# Side-chain changes in a nanobody designed against a Bacillaceae DNA-binding protein

The target was a DNA-binding protein from Bacillaceae, possibly a single domain of it. Its site combined a strand available for backbone pairing, neighboring loops and a helical stretch bearing aromatic side chains.

Target sequence: MELYKNMEFEMKSSFMPNLTNSERLKILEVTQGSIVIKMDNSNYRGVFPRDSFQYWIKKGSLVYIDDHKEKTS

Starting nanobody (VHH) sequence: QVQLQESGGGLVQPGGSLRLSCAASGFTFSSHPMNWVRQAPEKGLEWVSAINSDGSTTYYKDSVKGRFTVSRDNAKNTLYLQMNSLKPEDAAQYYCAKYIEEGYLIYLYRGQGTQVTVSS

Structure prediction before any mutation:
Amino acid sequence: MELYKNMEFEMKSSFMPNLTNSERLKILEVTQGSIVIKMDNSNYRGVFPRDSFQYWIKKGSLVYIDDHKEKTS
Amino acid sequence: QVQLQESGGGLVQPGGSLRLSCAASGFTFSSHPMNWVRQAPEKGLEWVSAINSDGSTTYYKDSVKGRFTVSRDNAKNTLYLQMNSLKPEDAAQYYCAKYIEEGYLIYLYRGQGTQVTVSS
Repeated sequence: MELYKNMEFEMKSSFMPNLTNSERLKILEVTQGSIVIKMDNSNYRGVFPRDSFQYWIKKGSLVYIDDHKEKTS
Repeated sequence: QVQLQESGGGLVQPGGSLRLSCAASGFTFSSHPMNWVRQAPEKGLEWVSAINSDGSTTYYKDSVKGRFTVSRDNAKNTLYLQMNSLKPEDAAQYYCAKYIEEGYLIYLYRGQGTQVTVSS
């Protein structure tokens, strides 16, 4: 999955880097080797290796929240 | 104060094996998940493997799965990486790492690393 600024993810309990009680994160910056994120309802930020972030998405420990594609009536 | 000291690197031929060790101190080792990451020259930091706090669950990037085994001995505060069937693309500086929190910033803290060289 291609990663870019402002994407949001739900953090499942299996997401080991979550040292907070937050349920969501938002990507603030994508660098060559790292992803910078903000955890919701907190002052916490995180810096993770980009490929570990991709791994956690693949495992289902981070679930992409696609507001533009989830709209159905 | 978190301290991580990697050892066990060296020169091996393709198909060879190495076992890396990481001595941990300055925190309650048995309460924290641990990671292995690596960096080759002119490349960014690459995540390799992770293990949960009691060692019951292990995680691997696809390119090393089946060849590498992460383990831990919580009584000795030591993390291990058994590397089998080594390939030239595995050559890198290998780091033991853990997530730490410092002033609302969570980031991956790593040791000084140990060099793995695979001759072609």

All structures and outcomes were computed, and none was tested experimentally. Numbering is sequential along each chain and follows no antibody scheme.

Initially, the binder's third complementarity-determining region (CDR3) paired with the backbone of target Arg45 and Val47. CDR1 and CDR2 met target Met16, while CDR2 and the framework lay against the helix. Each candidate was built from, and compared with, the working design, meaning the best one so far.

## Candidate 1: p.Pro33Lys, p.Tyr59Gln, p.Tyr104Phe

In the binder, Pro33 (CDR1) touched target Met16, Tyr59 (CDR2) covered target Met16, Tyr55 and Trp56, and Tyr104 (CDR3) rested on target Asn43 and Tyr44. Once all three were replaced, the predicted interaction weakened greatly. No reliable pose emerged. Polar side chains may have suited the nonpolar patch around target Met16 poorly, but no change was isolated.

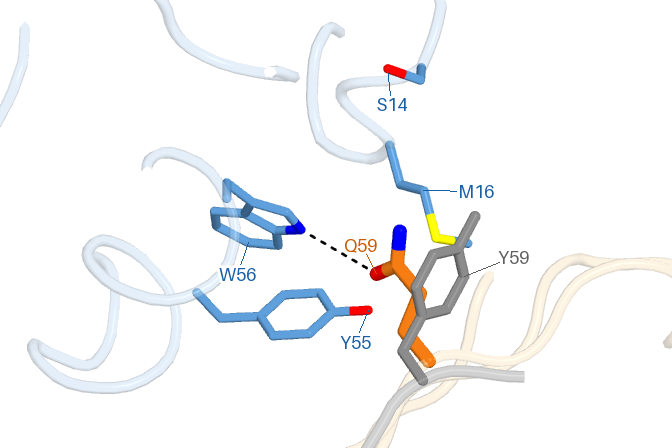
Binder p.Tyr59Gln with the old side chain in gray, the new in orange, and target Met16, Tyr55 and Trp56 in blue. In every panel, a dashed line is a polar contact in that particular model; a bond that most other predictions lack is treated as absent in the text.

## Candidate 2: p.Tyr104Asp, p.Ile106Val, p.Tyr107Ser

In CDR3, Tyr104 and Ile106 made the backbone hydrogen bonds to the target strand. Ile106 also contacted target Leu19, Met39 and Tyr44, while Tyr107 grazed target Val47. Modelled binding under these changes was severely impaired. The binder's placement became uncertain, perhaps because three smaller side chains gave the loop too little support.

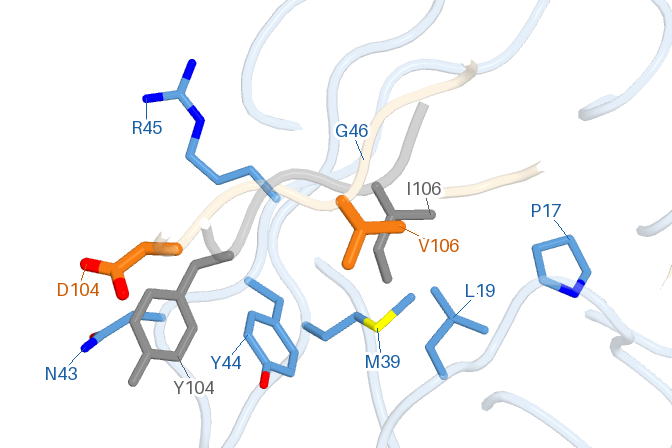
Binder p.Ile106Val and p.Tyr104Asp with target Leu19, Met39, Asn43, Tyr44 and Arg45.

## Candidate 3: p.Tyr107Ile

Binder Tyr107, in marginal contact with target Val47, was changed alone to isoleucine. The prediction was strongly unfavorable, with no dependable complex. So slight a contact did not explain the loss.

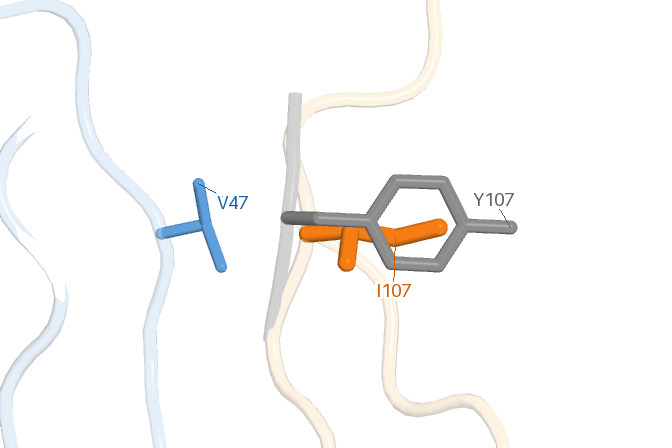
Binder p.Tyr107Ile beside target Val47.

## Candidate 4: p.Tyr104Asp

Aspartate replaced the binder ring lying against target Asn43 and Tyr44. With this change alone, the computed interaction weakened sharply. The pose was unresolved, but a carboxylate may have been costly to shield from water beside the paired backbones.

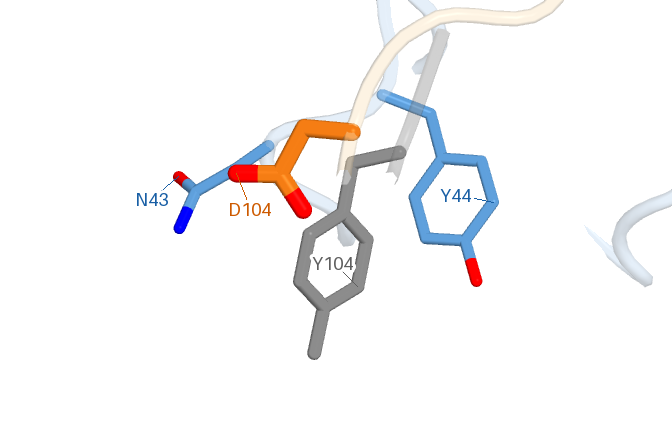
Binder p.Tyr104Asp beside target Asn43 and Tyr44.

## Candidate 5: p.Tyr99Trp

Tyr99 in CDR3, seated against target Pro17 and Phe48, became tryptophan. Predicted binding was greatly impaired, and no trustworthy arrangement was found. The double ring was possibly too bulky for this space.

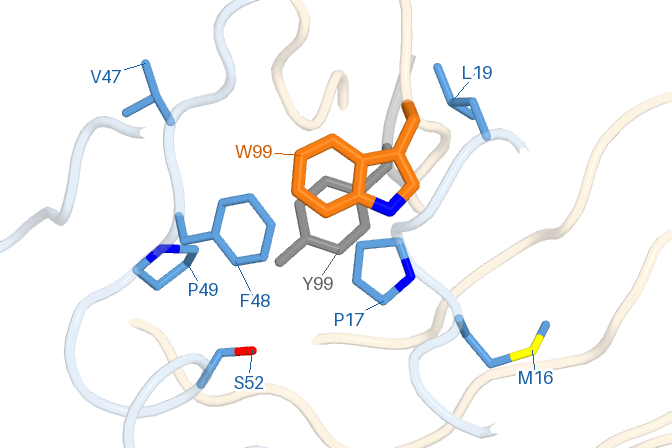
Binder p.Tyr99Trp among target Pro17, Phe48 and Pro49.

## Candidate 6: p.Leu108Phe

Phenylalanine replaced CDR3 Leu108, which leaned on target Pro49. The change was computed to be highly unfavorable and left the binding geometry undefined. Aromatic rings often stack well on proline, but this one may have lacked room.

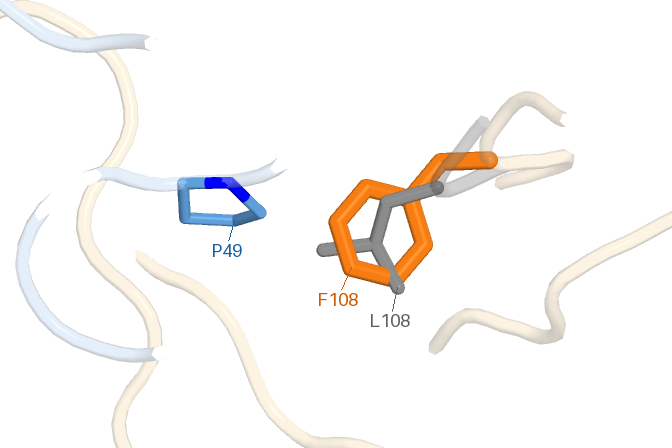
Binder p.Leu108Phe beside target Pro49.

## Candidate 7: p.Tyr59Ile

Binder Tyr59 spanned target Met16, Tyr55 and Trp56. Once isoleucine was introduced, the modelled interaction weakened, and the binder could not be placed reliably. A shorter, branched side chain probably could not reproduce the ring's broad contact with the target aromatics.

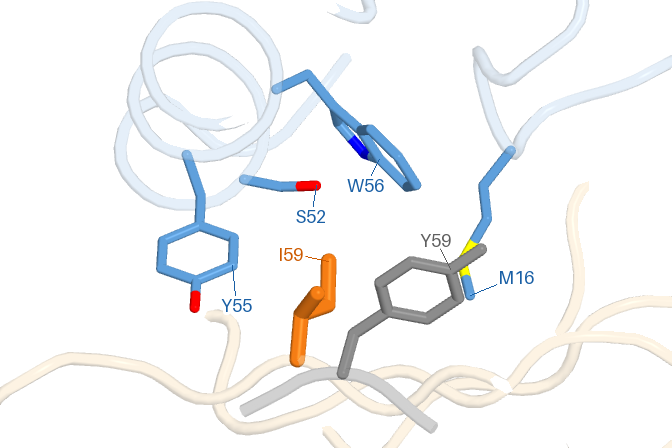
Binder p.Tyr59Ile with target Met16, Tyr55 and Trp56.

## Candidate 8: p.Asn52Trp, p.Tyr59Met, p.Tyr99Ile

Asn52 in CDR2 only brushed target Met16, whereas binder Tyr59 met the target helix and binder Tyr99 met target Pro17 and Phe48. Expected binding under the three changes was severely impaired, with no settled pose. Losing two interface rings was a plausible cause, although the added tryptophan could also have interfered.

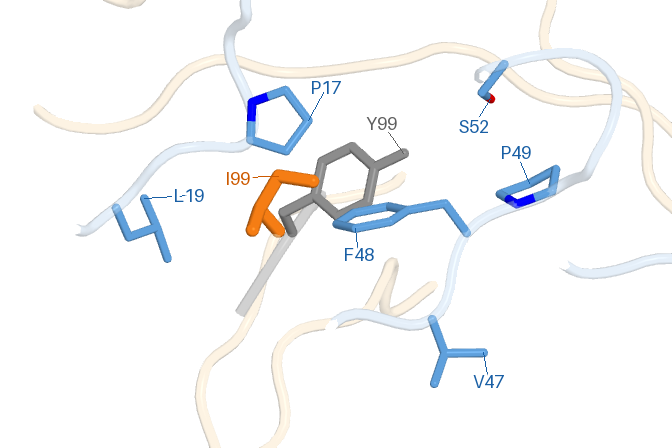
Binder p.Tyr99Ile with target Pro17, Leu19 and Phe48.

## Candidate 9: p.Thr58Ile, p.Ile100Gln, p.Leu105Tyr

Thr58 in CDR2 had no persistent target contact. In CDR3, Ile100 skimmed target Leu19, and Leu105 lay along target Arg45. Replacing the three was predicted to be unfavorable. No dependable contacts could be read, and the responsible change remained unidentified.

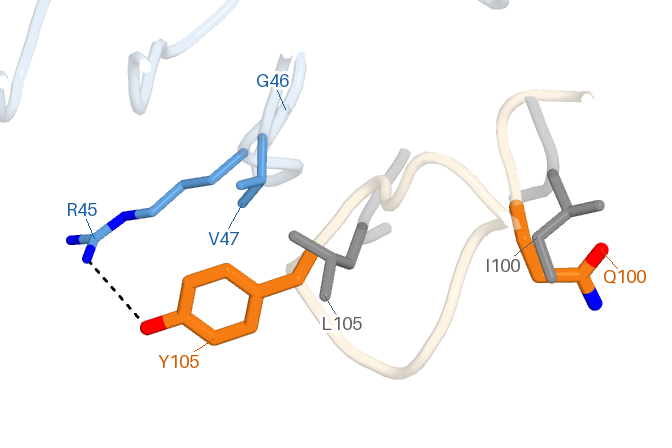
Binder p.Leu105Tyr and p.Ile100Gln with target Arg45, Gly46 and Val47.

## Candidate 10: p.Glu101Leu

Glu101 in CDR3 sat against target Tyr44. Once leucine was introduced, the predicted interaction strengthened. Leu101 kept that contact, while binder Ile106 lost its own with the same tyrosine. A nonpolar side chain probably suited the ring better than a carboxylate, which is costly to desolvate. This candidate became the working design.

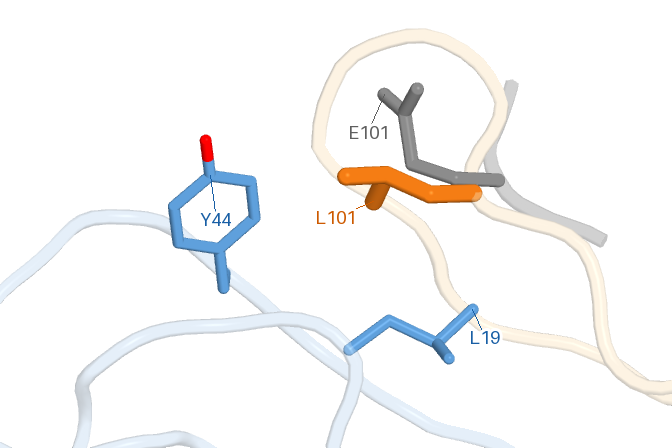
Binder p.Glu101Leu with target Leu19 and Tyr44.

## Candidate 11: p.Tyr59Leu, p.Tyr99Phe, p.Ile100Phe

Binder Tyr59 covered target Met16, Tyr55 and Trp56, Tyr99 adjoined target Pro17 and Phe48, and Ile100 just reached target Leu19. Computed binding under these replacements was greatly impaired, and the pose became unreliable. Removing the ring at position 59 may have contributed, as in candidate 7.

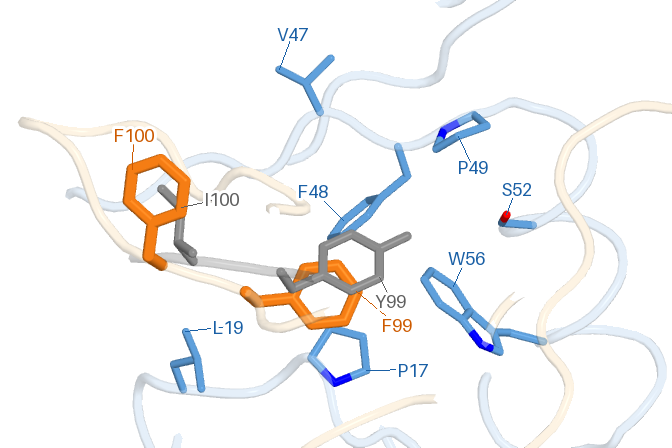
Binder p.Tyr99Phe and p.Ile100Phe with target Pro17, Leu19 and Phe48.

## Candidate 12: p.His32Ser, p.Tyr104Gly, p.Ile106Leu

His32 in CDR1 made no lasting target contact. Binder Tyr104 rested on target Asn43 and Tyr44, and binder Ile106 on target Leu19 and Met39. The combination was predicted to be strongly favorable.

Ser32 remained uninvolved, and Gly104 gave up the ring's contacts but kept the backbone bond to target Arg45. Leu106 retained its strand pairing and touched target Leu19 and Phe48, while binder Leu105 gained target Gly46. Glycine's flexibility and leucine's different branching may have settled the loop against the strand, although their effects were not separated. All three changes were carried forward.

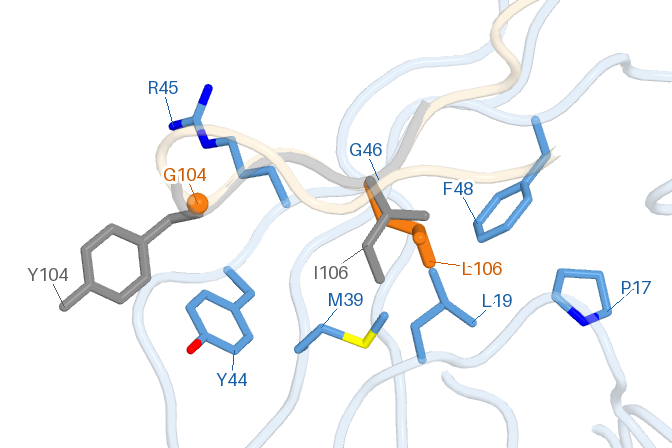
Binder p.Ile106Leu and p.Tyr104Gly with target Leu19, Tyr44, Arg45 and Phe48.

## Candidate 13: p.Tyr59Phe, p.Ile100Asn, p.Tyr107Lys

Binder Tyr59 now reached target Lys59 as well as its earlier partners, while binder Ile100 and Tyr107 lightly touched target Leu19 and Val47, respectively. Once the three were changed, the modelled interaction weakened greatly. Phe59 lost only target Lys59, and both light contacts persisted. These small differences did not readily explain so large a decline.

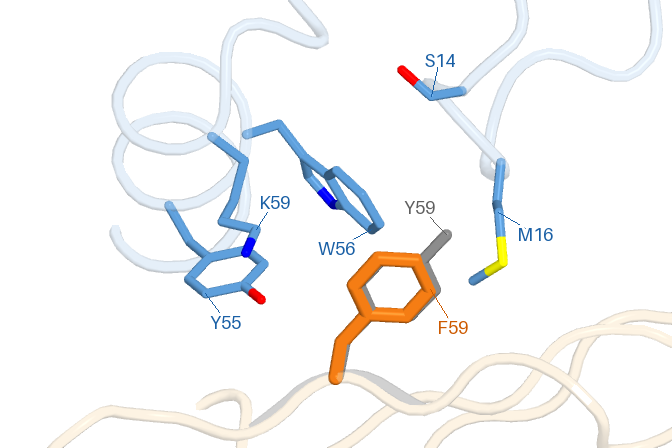
Binder p.Tyr59Phe with target Met16, Tyr55, Trp56 and Lys59.

## Candidate 14: p.Tyr99Phe, p.Ile100Thr, p.Gly104Tyr

Binder Tyr99 contacted target Pro17 and Phe48, Ile100 grazed target Leu19, and Gly104 bonded to the backbone of target Arg45. Predicted binding under these changes was severely impaired, with no credible pose. The restored tyrosine may have restricted the loop, though changes at positions 99 and 100 had also accompanied earlier losses.

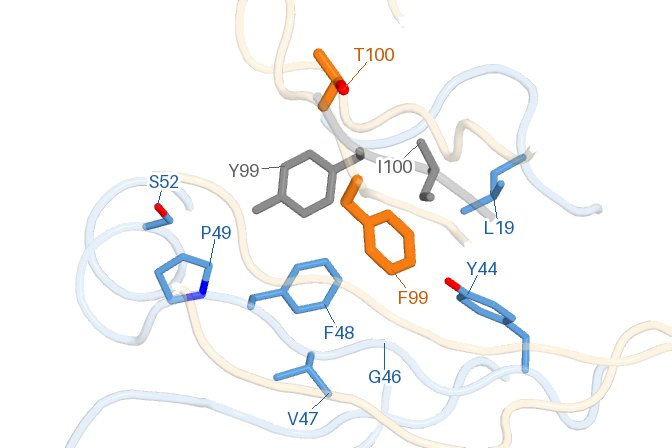
Binder p.Tyr99Phe and p.Ile100Thr with target Leu19, Val47 and Phe48.

## Candidate 15: p.Leu101Glu, p.Leu105Tyr, p.Leu106Ile

Three binder leucines were replaced: Leu101 on target Tyr44, Leu105 on target Arg45 and Gly46, and Leu106 on target Leu19 and Phe48. The computed effect was highly unfavorable, and the complex was poorly defined. Returning glutamate to position 101 probably contributed, given candidate 10.

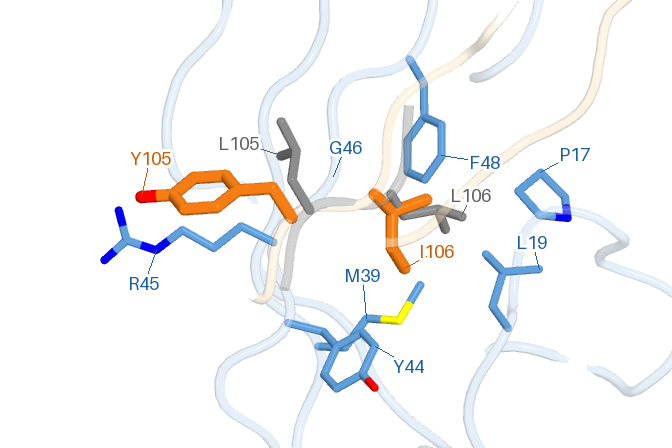
Binder p.Leu106Ile and p.Leu105Tyr with target Leu19, Arg45, Gly46 and Phe48.

## Candidate 16: p.Leu106Trp

Binder Leu106 nestled against target Leu19 and Phe48. Once tryptophan took its place, the predicted interaction weakened sharply.

Trp106 kept the strand pairing, hydrogen-bonded to the backbone of target Pro17 and reached further target residues, including Met11, Phe15 and Ile37. Binder Leu105, however, lost target Gly46. The large ring may have wedged into the target at the expense of the surrounding fit.

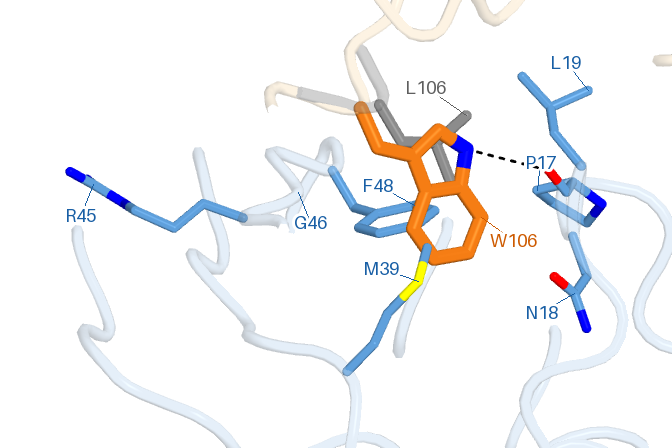
Binder p.Leu106Trp among target Pro17, Leu19, Met39 and Phe48.

## Candidate 17: p.Tyr107Leu

Leucine replaced binder Tyr107, which still scarcely met target Val47. Modelled binding was greatly impaired, without a reliable pose. Target contacts again offered no explanation, so the tyrosine may instead have supported the shape of CDR3.

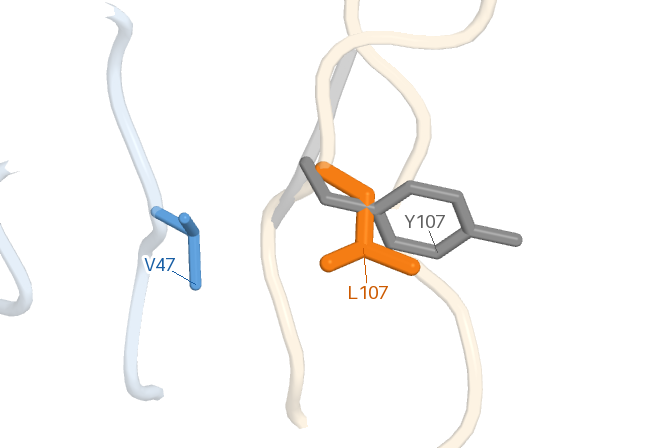
Binder p.Tyr107Leu beside target Val47.

## Candidate 18: p.Pro33Leu, p.Asn35Phe, p.Leu106Gln

In CDR1, Pro33 touched target Met16 and Asn35 had no consistent target partner. Binder Leu106 adjoined target Leu19 and Phe48. Changing all three was predicted to be very unfavorable, and placement was uncertain. A polar amide among those nonpolar residues was one possible cause, and crowding by Phe35 another.

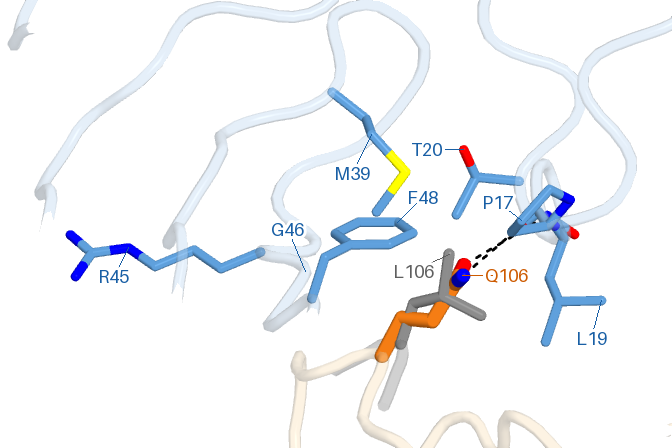
Binder p.Leu106Gln with target Leu19, Met39 and Phe48.

## Candidate 19: p.Pro33Phe

Binder Pro33 contacted only target Met16. Once phenylalanine was introduced, the computed interaction strengthened. Phe33 reached target Met16, Pro17 and Trp56, while binder Tyr59 relinquished target Met16. The ring probably helped by bridging nonpolar surfaces of the target's loop and helix. The change was retained.

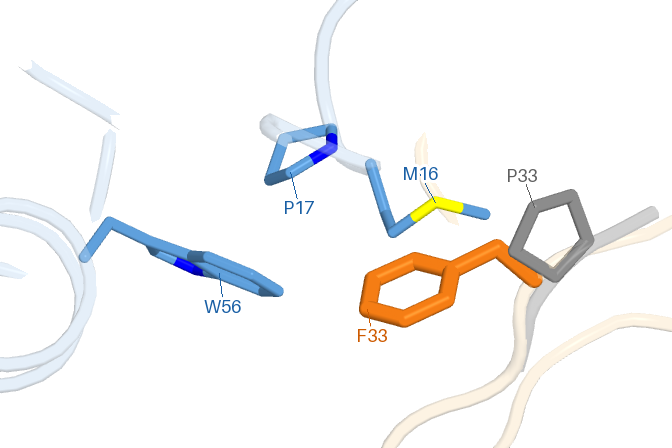
Binder p.Pro33Phe with target Met16, Pro17 and Trp56.

## The resulting design

Candidate 19 was the best design overall, carrying p.His32Ser, p.Pro33Phe, p.Glu101Leu, p.Tyr104Gly and p.Ile106Leu. Its predicted binding was far better than that of the starting nanobody, and its interface was modelled with confidence.

Final sequence: QVQLQESGGGLVQPGGSLRLSCAASGFTFSSSFMNWVRQAPEKGLEWVSAINSDGSTTYYKDSVKGRFTVSRDNAKNTLYLQMNSLKPEDAAQYYCAKYILEGGLLYLYRGQGTQVTVSS

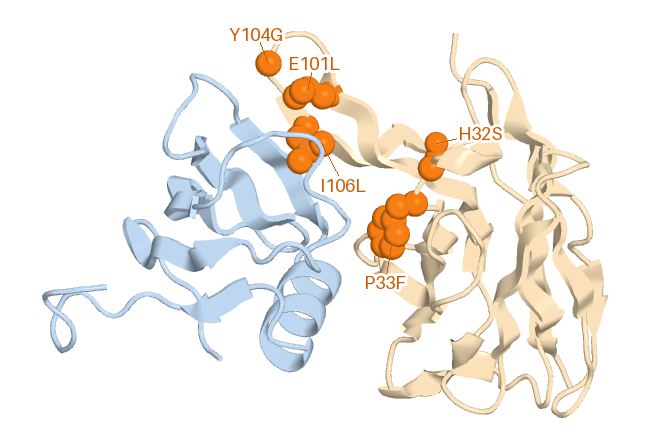
The final complex, with the target in pale blue, the binder in pale orange and side chains differing from the start as orange spheres.

## What the predictions favored

Along the target strand, the predictions favored backbone pairing from binder positions 104 and 106, surrounded by medium-sized nonpolar side chains. Leu106 fitted against target Leu19, Met39 and Phe48, and Leu101 against target Thr20 and Tyr44. Leu105 covered target Arg45 and Gly46, and Leu108 met target Pro49. Gly104 and Leu106 were favored as a set with Ser32.

Toward the helix, the preferred binder residues were aromatic: Phe33 on target Met16, Pro17 and Trp56, Tyr59 on target Tyr55, Trp56 and Lys59, and Tyr99 on target Pro17 and Phe48. The framework, never varied, added Trp47 against the helix and salt bridges from Lys61 and Asp62 to target Asp51 and Lys58, respectively.

Single changes argued against acidic residues at binder positions 101 and 104, greater bulk at 99, 106 and 108, and aliphatic replacements for Tyr59 or Tyr107, despite the latter's minimal target contact. Overall, the predictions favored nonpolar side chains sized to their surroundings over those that simply touched more of the target.